Q: A tryptophan sits just ahead of the Cys-Gly-Pro-Cys motif in phloem sap 13 kDa protein 1, from Mesangiospermae. How does this 71-residue minibinder meet it?

The target sequence is MGQLFSSPAADEGNSPVVAIHSENAWNDHWKSHKDSSKLMVIDFSASWCGPCRFIEPAFKAMAAKYTDVVFVKIDVDELSEVAQQWQVQAMPTFVLVKGGSEVGRVVGAKKDELEKKIEQLRA

The starting binder is EVLLPPNNKEFRKEIEEKQKEYPADDNEENIQIIIRGKRLSDNIIEYEVKLEYEDDGYTYGESFTVLVEEQ

Here is the predicted structure of the unmutated complex.
């Protein structure tokens, strides 16, 4: 049994993962990214997706480790039009974006592959 | 052409139950859930769901279908 009646720091308080819950928030965030040279990694996930929950701790750890990279989480049930725009058909899907363009994609809960691509593309 | 997974309680329940039956969700490097929808009529979509994993270069998985009535 986990614990946790207080907020665990790793889940909310210190996580630099940006959870986007509305199209307006996504549009604002996207606009900001297009003006930045930073790599952005988008985690398309769903609450019913076991593999998505399995990789979530690793995704948060990467966000804490690669502070020069923007990590974003989108729930495909909340933002279905955004998920469709990015042609997401499998969960989890990680889309890597730089300068407004997709530069890579990792399909599945493949944490070593994802981290390798982040290291390759963050420069 | 891309039909999104339904935001639907019955669909979510069935996927969660199937995942519990399928031990491959412990295989962290290879598992994913693939969903493909096919419209059968104005109100009915058939979703083929694959719980897919890779081990040593081979792809394994189990699939099932869920019929969703939109109306």
């Amino acid at each position: 049994m986990g614990q946790l009646f207080s907020s665990p720091a790793a889940d909310e308080g210190n996580s630099p993962v940006v959870a986007i819950h509305s199209e307006n928030a996504w549009n604002d965030h996207w606009k900001s990214h297009k003006d930045s040279s930073k790599l952005m990694v988008i985690d398309f996930s769903a609450s019913w997706c076991g593999p998505c929950r399995f990789i979530e701790p690793a995704f948060k750890a990467m966000a804490a480790k690669y502070t020069d990279v923007v990590f974003v989480k989108i729930d495909v049930d909340e933002l279905s039009e955004v998920a469709q725009q990015w042609q997401v058909q499998a969960m989890p899907t990680f889309v890597l974006v730089k300068g407004g363009s997709e530069v890579g994609r990792v399909v599945g809960a493949k944490k070593d592959e994802l981290e390798k691509k982040i290291e390759q593309l963050r420069a | 052409e891309v039909l999104l997974p339904p935001n639907n309680k019955e669909f979510r329940k069935e996927i969660e139950e199937k995942q519990k039956e399928y031990p491959a969700d412990d295989n962290e490097e290879n598992i994913q859930i693939i969903i493909r929808g096919k419209r059968l009529s104005d109100n009915i979509i058939e979703y083929e769901v694959k719980l897919e994993y890779e081990d040593d270069g081979y792809t394994y998985g189990e699939s099932f279908t869920v019929l969703v009535e939109e109306q």

A: The binder's first helix and first strand both lie against that residue, target Trp48. The strand also forms backbone hydrogen bonds with target Gln89, Met91 and Ala109, while the binder's N-terminal loop runs past target Asp77, Ser80 and Gln84. All structures and effects on binding here are computed rather than measured. Each variant is compared with the baseline, the best design so far.

Q: What does Ile31Tyr do, where the binder's first strand bonds through its backbone to target Ala109?

A: Predicted binding is about the same, so the baseline stays. Tyrosine keeps the bond and reaches target Pro51, while binder Glu28 leaves target Phe54. The gains and losses may simply cancel.

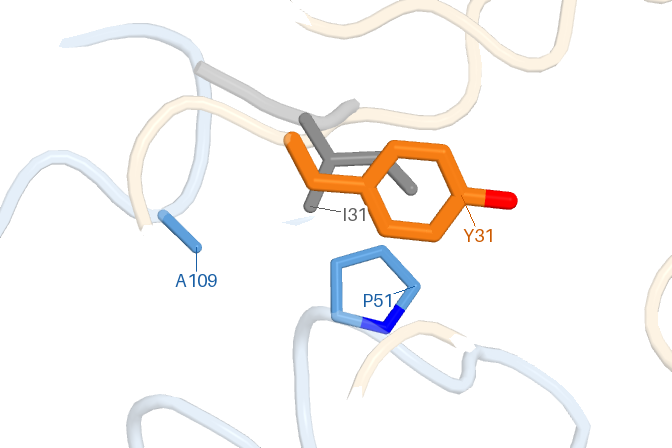
Ile31Tyr beside target Pro51 and Ala109, with the old side chain gray, the new one orange and target residues blue. These views use one predicted model apiece and draw its polar contacts as dashes; some don't hold up in repeat predictions, and the text doesn't count them.

Q: In the binder's N-terminal loop, Pro6 only grazes target Asp77. What about Pro6Lys?

A: This variant is predicted to bind much more tightly and becomes the baseline. Lys6 forms a salt bridge with target Glu81, hydrogen-bonds to the backbone of Glu78 and rests against Ser80. A long, positive side chain plausibly suits this acidic stretch. Elsewhere, binder Phe11 gains contact with target Trp48, binder Arg12 with Ser47, and binder Ile35 with Met91.

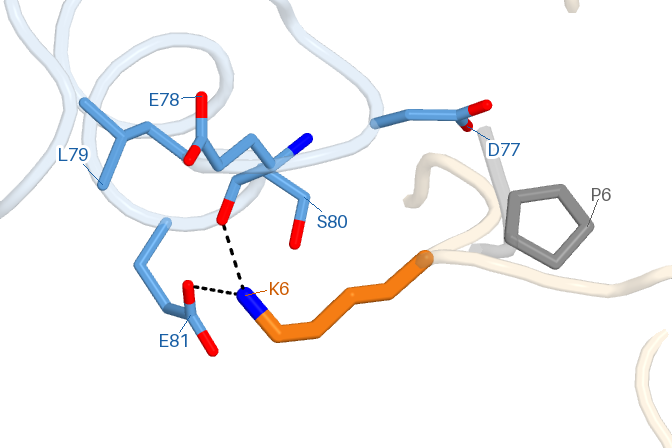
Pro6Lys near target Glu78, Ser80 and Glu81, with the old binder laid onto the new pose.

Q: Arg12, on the binder's helix, hydrogen-bonds to target Ser47 and lies against Trp48. How does Arg12Tyr fare?

A: It is computed to be strongly unfavorable. Tyrosine still touches Trp48 but bonds to target Asp77 in place of Ser47, and binder Lys6 loses its salt bridge and hydrogen bond. Accommodating the rigid ring may displace the neighboring loop.

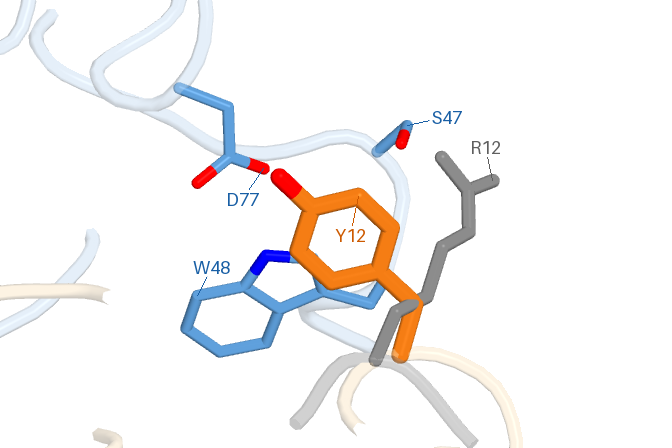
Arg12Tyr with target Ser47, Trp48 and Asp77.

Q: And Lys6Asn, replacing the lysine that reaches target Glu78, Ser80 and Glu81?

A: It is predicted to bind more weakly, so lysine stays. Asparagine hydrogen-bonds to Ser80 but gives up Glu78 and Glu81. Polarity alone seems a poor substitute for length and charge.

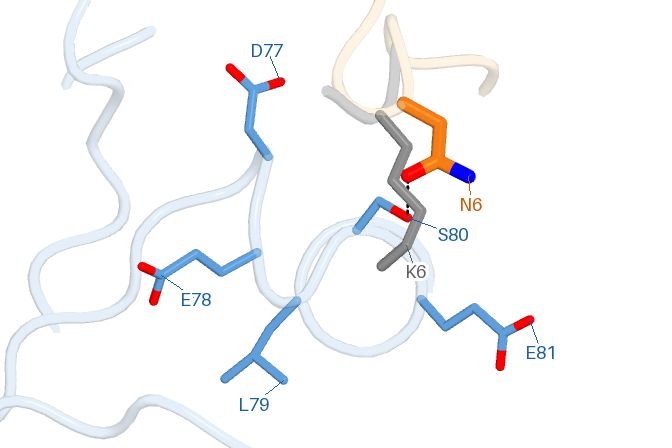
Lys6Asn along the target stretch from Asp77 to Glu81.

Q: The helix's Gln19 hydrogen-bonds to the target backbone at Trp48 and Gly50. What happens with Gln19Tyr?

A: The substitution is predicted to destabilize the complex greatly. The ring lies on target Gly50 and Pro51 without those bonds, and binder Lys6 loses its polar links. Its bulk probably shifts how the binder sits.

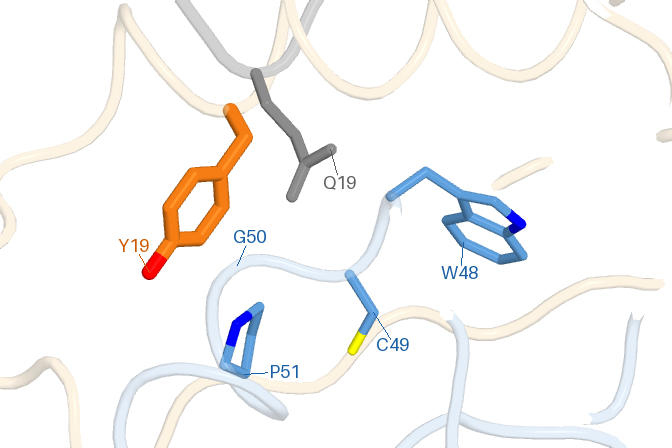
Gln19Tyr beside target Trp48, Gly50 and Pro51.

Q: Binder Pro5 just brushes target Val76, Asp77 and Ser80. What does Pro5Lys give?

A: It is computed to be unfavorable. This lysine finds no lasting partner, and binder Val2, Leu4 and Lys6 all shed contacts. Proline restricts the backbone, so it may help by shaping the loop for its neighbors.

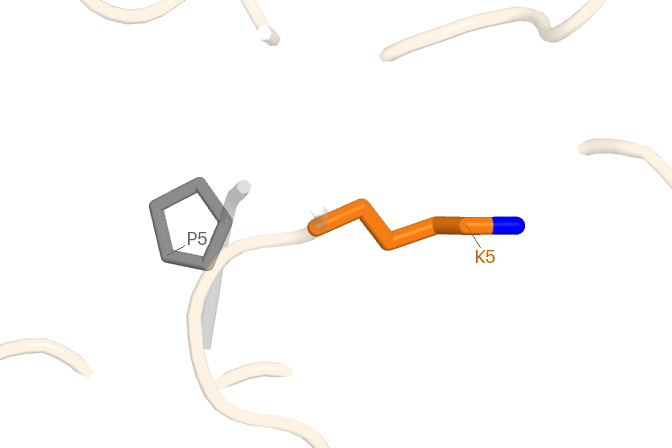
Pro5Lys, with no target residue close enough to be drawn.

Q: Ile33, in the first strand, nestles against target Trp48, Cys49 and Pro51 and pairs with the backbone of Met91. What about Ile33Tyr?

A: Weaker binding is predicted. Tyrosine retains those contacts, but binder Glu16 leaves Trp48 and binder Gln19 loses its bond to target Gly50. The larger side chain may crowd the helix away.

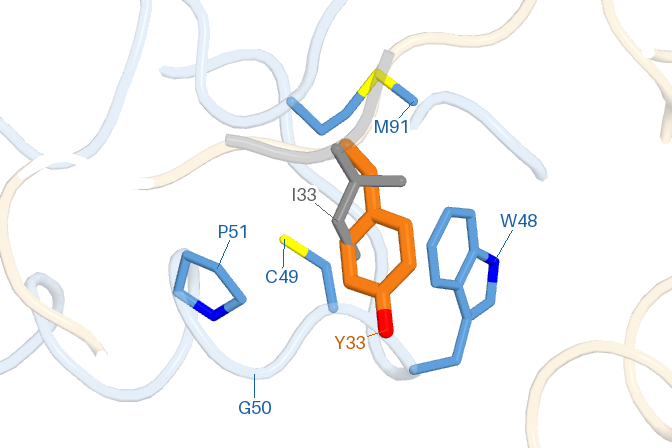
Ile33Tyr among target Trp48, Cys49, Pro51 and Met91.

Q: Glu69, in the binder's third strand, has no stable contact with the target. What does reversing its charge with Glu69Lys do?

A: It is computed to be neutral and is not kept. Lysine makes no stable contact either, which suggests that added positive charge does little without a partner nearby.

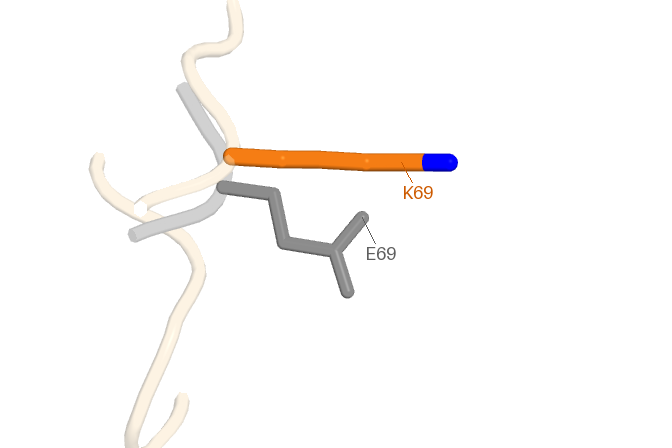
Glu69Lys, with no target residue in drawing range.

Q: Gln19Asn shortens the amide that bonds to target Trp48 and Gly50. What follows?

A: Predicted binding is essentially unchanged, and the baseline keeps glutamine. Asparagine only skims target Trp48 and Arg53, so those bonds appear dispensable in this variant. A new salt bridge from binder Arg12 to target Asp77, and a backbone bond from binder Val2 to target Gln84, may compensate.

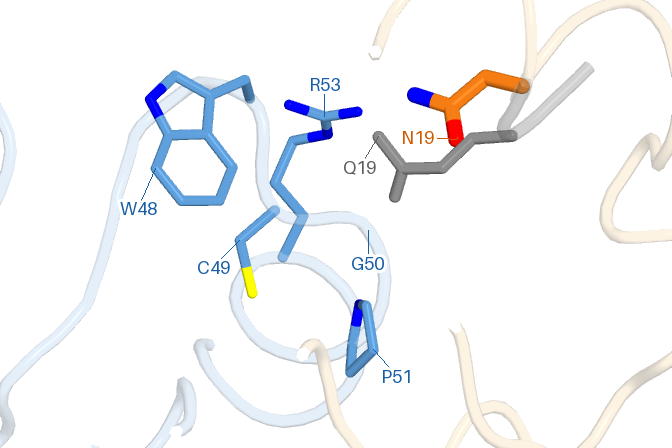
Gln19Asn near target Trp48, Gly50 and Arg53.

Q: In the N-terminal loop, Leu4 rests on Ala83 and Gln84 of a target helix, and its backbone bonds to Gln84. How about Leu4Arg?

A: That variant is predicted to bind much more weakly. Arginine touches target Val76 instead, and binder Lys6 loses its bond to target Glu78. Leucine's compact, nonpolar side chain probably seats the loop in a way that a long, charged one cannot.

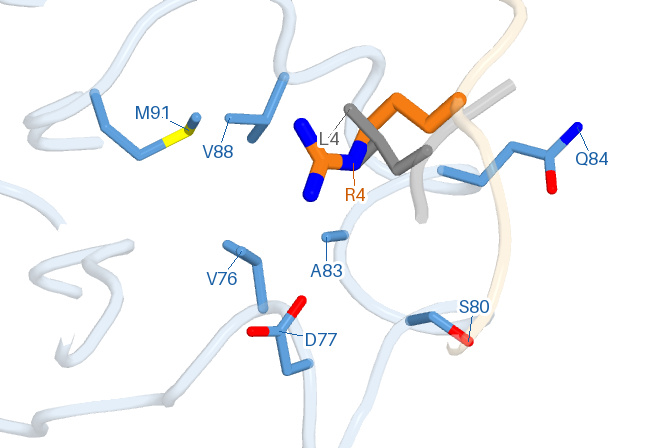
Leu4Arg with target Val76, Ala83 and Gln84.

Q: Its neighbor Leu3 makes only glancing contact with target Gln84. What comes of Leu3Asn?

A: It is predicted to destabilize the complex. Asparagine gains a hydrogen bond to Gln84, but binder Val2, Leu4 and Lys6 each lose contacts. The new bond may come at the cost of the whole loop's fit.

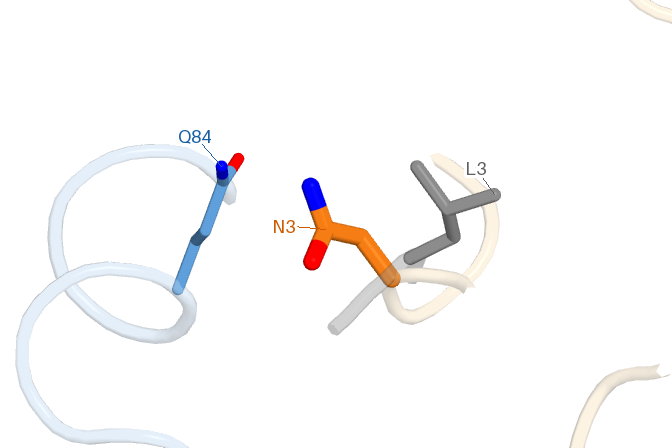
Leu3Asn next to target Gln84.

Q: Phe11, in the binder's helix, leans on target Trp48. What is the effect of Phe11Val?

A: It is computed to be highly unfavorable. Valine has no steady hold on the target, and binder Lys6, Arg12 and Ile31 lose hydrogen bonds. It is likely too short to reach the tryptophan, and its branching near the backbone also suits helices poorly.

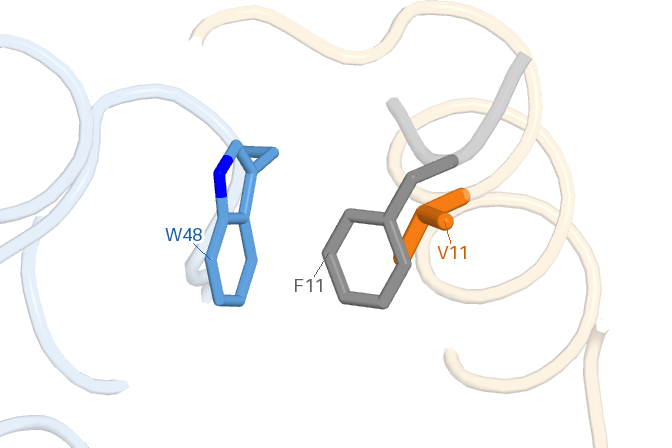
Phe11Val and target Trp48.

Q: The first strand's Ile35 touches target Trp48 and Met91 and pairs with the backbone of Gln89. And Ile35Lys?

A: It is predicted to bind far more weakly. No reliable bound arrangement emerges, so its contacts cannot be described. A reasonable guess is that the nonpolar patch tolerates a charge badly.

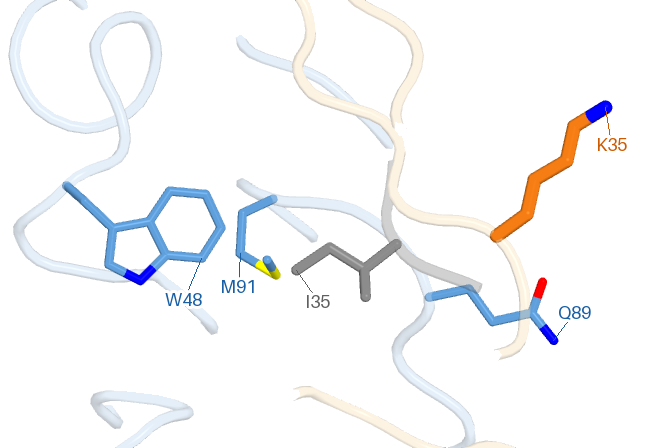
Ile35Lys with target Trp48, Gln89 and Met91.

Q: Ile31Gly removes the side chain where the strand's backbone bonds to target Ala109. How does that compare?

A: It is computed to be favorable, and Gly31 joins Lys6 in the baseline. The bond survives, binder Asn30 also pairs with Ala109, and binder Glu28 reaches target Gly50. Binder Arg12 trades target Ser47 for a salt bridge with Asp77, while Lys6 loses its polar links. Glycine's flexibility may let the preceding loop settle closer than isoleucine or tyrosine allows.

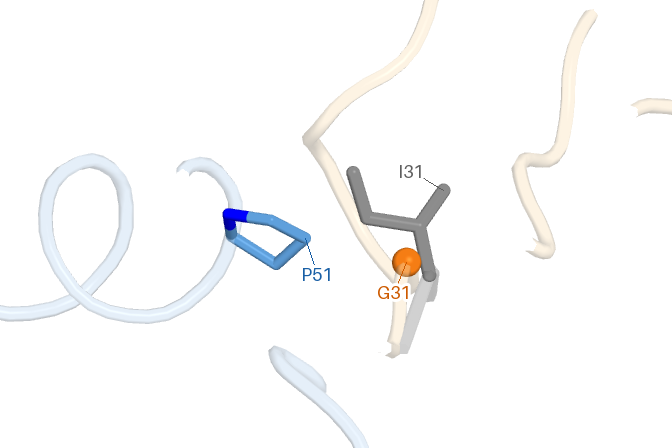
Ile31Gly near target Pro51.

Q: Asp25, in that preceding binder loop, has no persistent target contact. What about Asp25Gly?

A: It is predicted to stabilize the complex and is carried forward too. Gly25 also lacks a partner, though binder Lys6 regains its salt bridge with target Glu81. Local contacts do not explain the result; glycine might ease a turn in the loop.

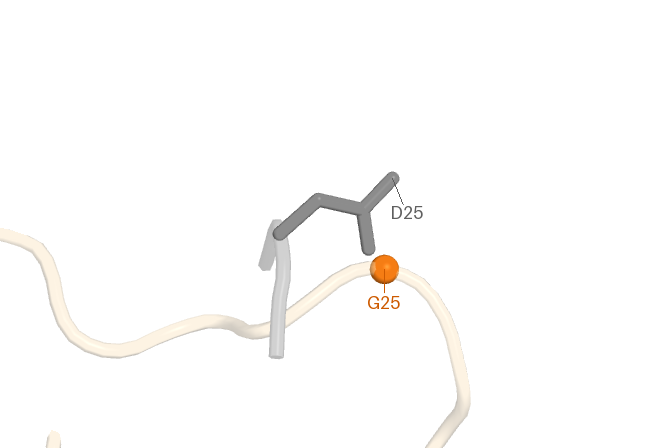
Asp25Gly, with no target residue near enough to show.

Q: On this baseline, binder Gln19 still bonds to target Trp48 and Gly50. What does Gln19Thr do?

A: The variant is predicted to bind more weakly. Threonine makes no lasting target contact and, unlike asparagine, brings no new contacts elsewhere. That lack of compensation may explain the difference.

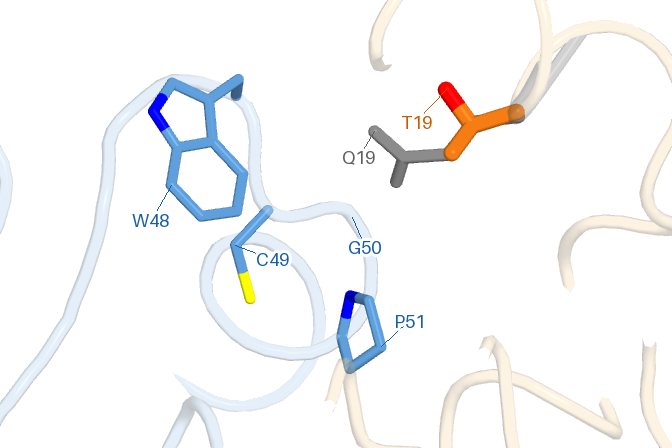
Gln19Thr beside target Trp48 and Gly50.

Q: Near the binder's N-terminus, Val2 lies against target Gln84, Gln87 and Gln89. How does Val2Ile fare?

A: Computed binding hardly changes, so valine stays. Isoleucine touches the same glutamines, and its extra carbon apparently adds little.

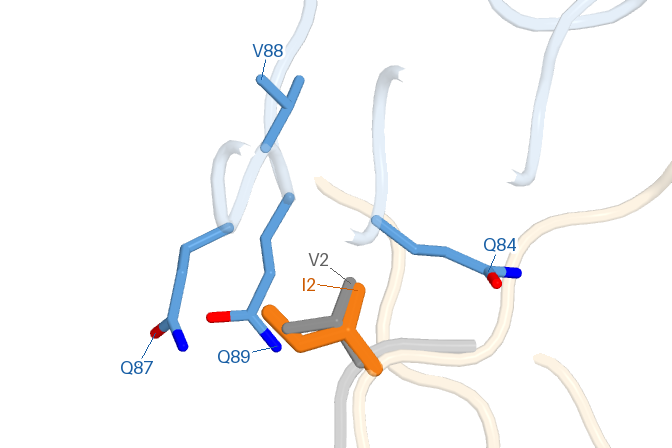
Val2Ile among target Gln84, Gln87 and Gln89.

Q: With both glycines in place, binder Arg12 bonds to target Ser47 and touches Trp48. What does Arg12Tyr do in this setting?

A: It is again predicted to destabilize the complex greatly. Tyrosine exchanges Ser47 for target Asp77 as before, and this time binder Phe11 comes off Trp48 and binder Val2 off target Gln84. In both settings, the ring seems to fit at other residues' expense.

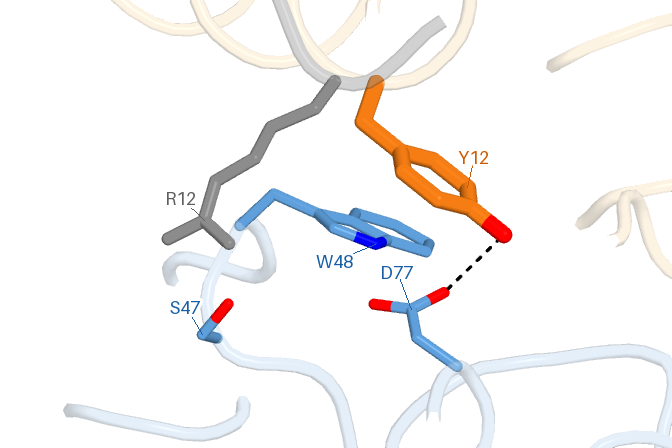
Arg12Tyr shown with target Ser47, Trp48 and Asp77.

Q: And Ile33Ala, at the strand residue that covers target Trp48, Cys49 and Pro51?

A: Much weaker binding is predicted. Alanine keeps Trp48 and the backbone bond to target Met91 but cannot reach Cys49 or Pro51. Together with the tyrosine variant, this suggests a space suited to a medium-sized nonpolar side chain.

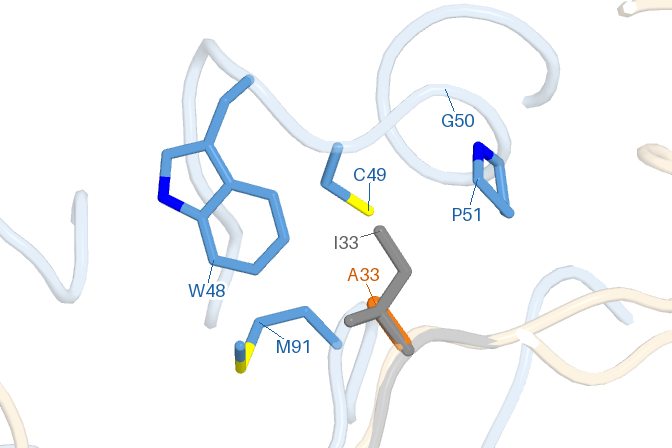
Ile33Ala with target Trp48, Cys49, Pro51 and Met91.

Q: Which design ranks best overall?

A: Pro6Lys/Asp25Gly/Ile31Gly, which is predicted to bind much more tightly than the start and has a confidently modelled interface.

Its sequence is EVLLPKNNKEFRKEIEEKQKEYPAGDNEENGQIIIRGKRLSDNIIEYEVKLEYEDDGYTYGESFTVLVEEQ

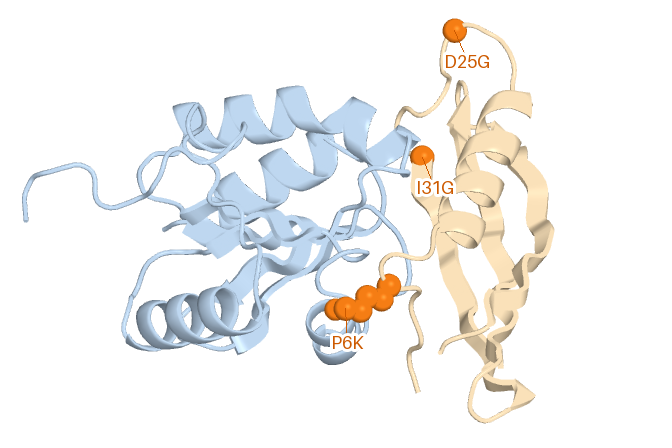
The whole final complex, with the target pale blue, the binder pale orange and the side chains that differ from the start as orange spheres.

Q: What, then, does this target want from a binder?

A: The predictions favor surrounding target Trp48, here with binder Phe11, Arg12, Ile15 and Glu16 from the helix and Ile33 and Ile35 from the strand. They prefer an aromatic ring at position 11, arginine within reach of target Ser47 at 12, and medium-sized nonpolar side chains at 33 and 35, whose backbones pair with target Met91 and Gln89. At binder position 19, either amide fares better than tyrosine or threonine.

In the binder's loops, they favor leucines at 3 and 4, proline at 5 and a lysine at 6 facing target Glu81. Glycine is preferred at 25, and at 31 where the strand meets target Ala109. They disfavor positive charge at binder positions 4, 5 and 35, small side chains at 11 and 33, tyrosine at 12, 19 and 33, and new hydrogen bonds that cost the surrounding contacts.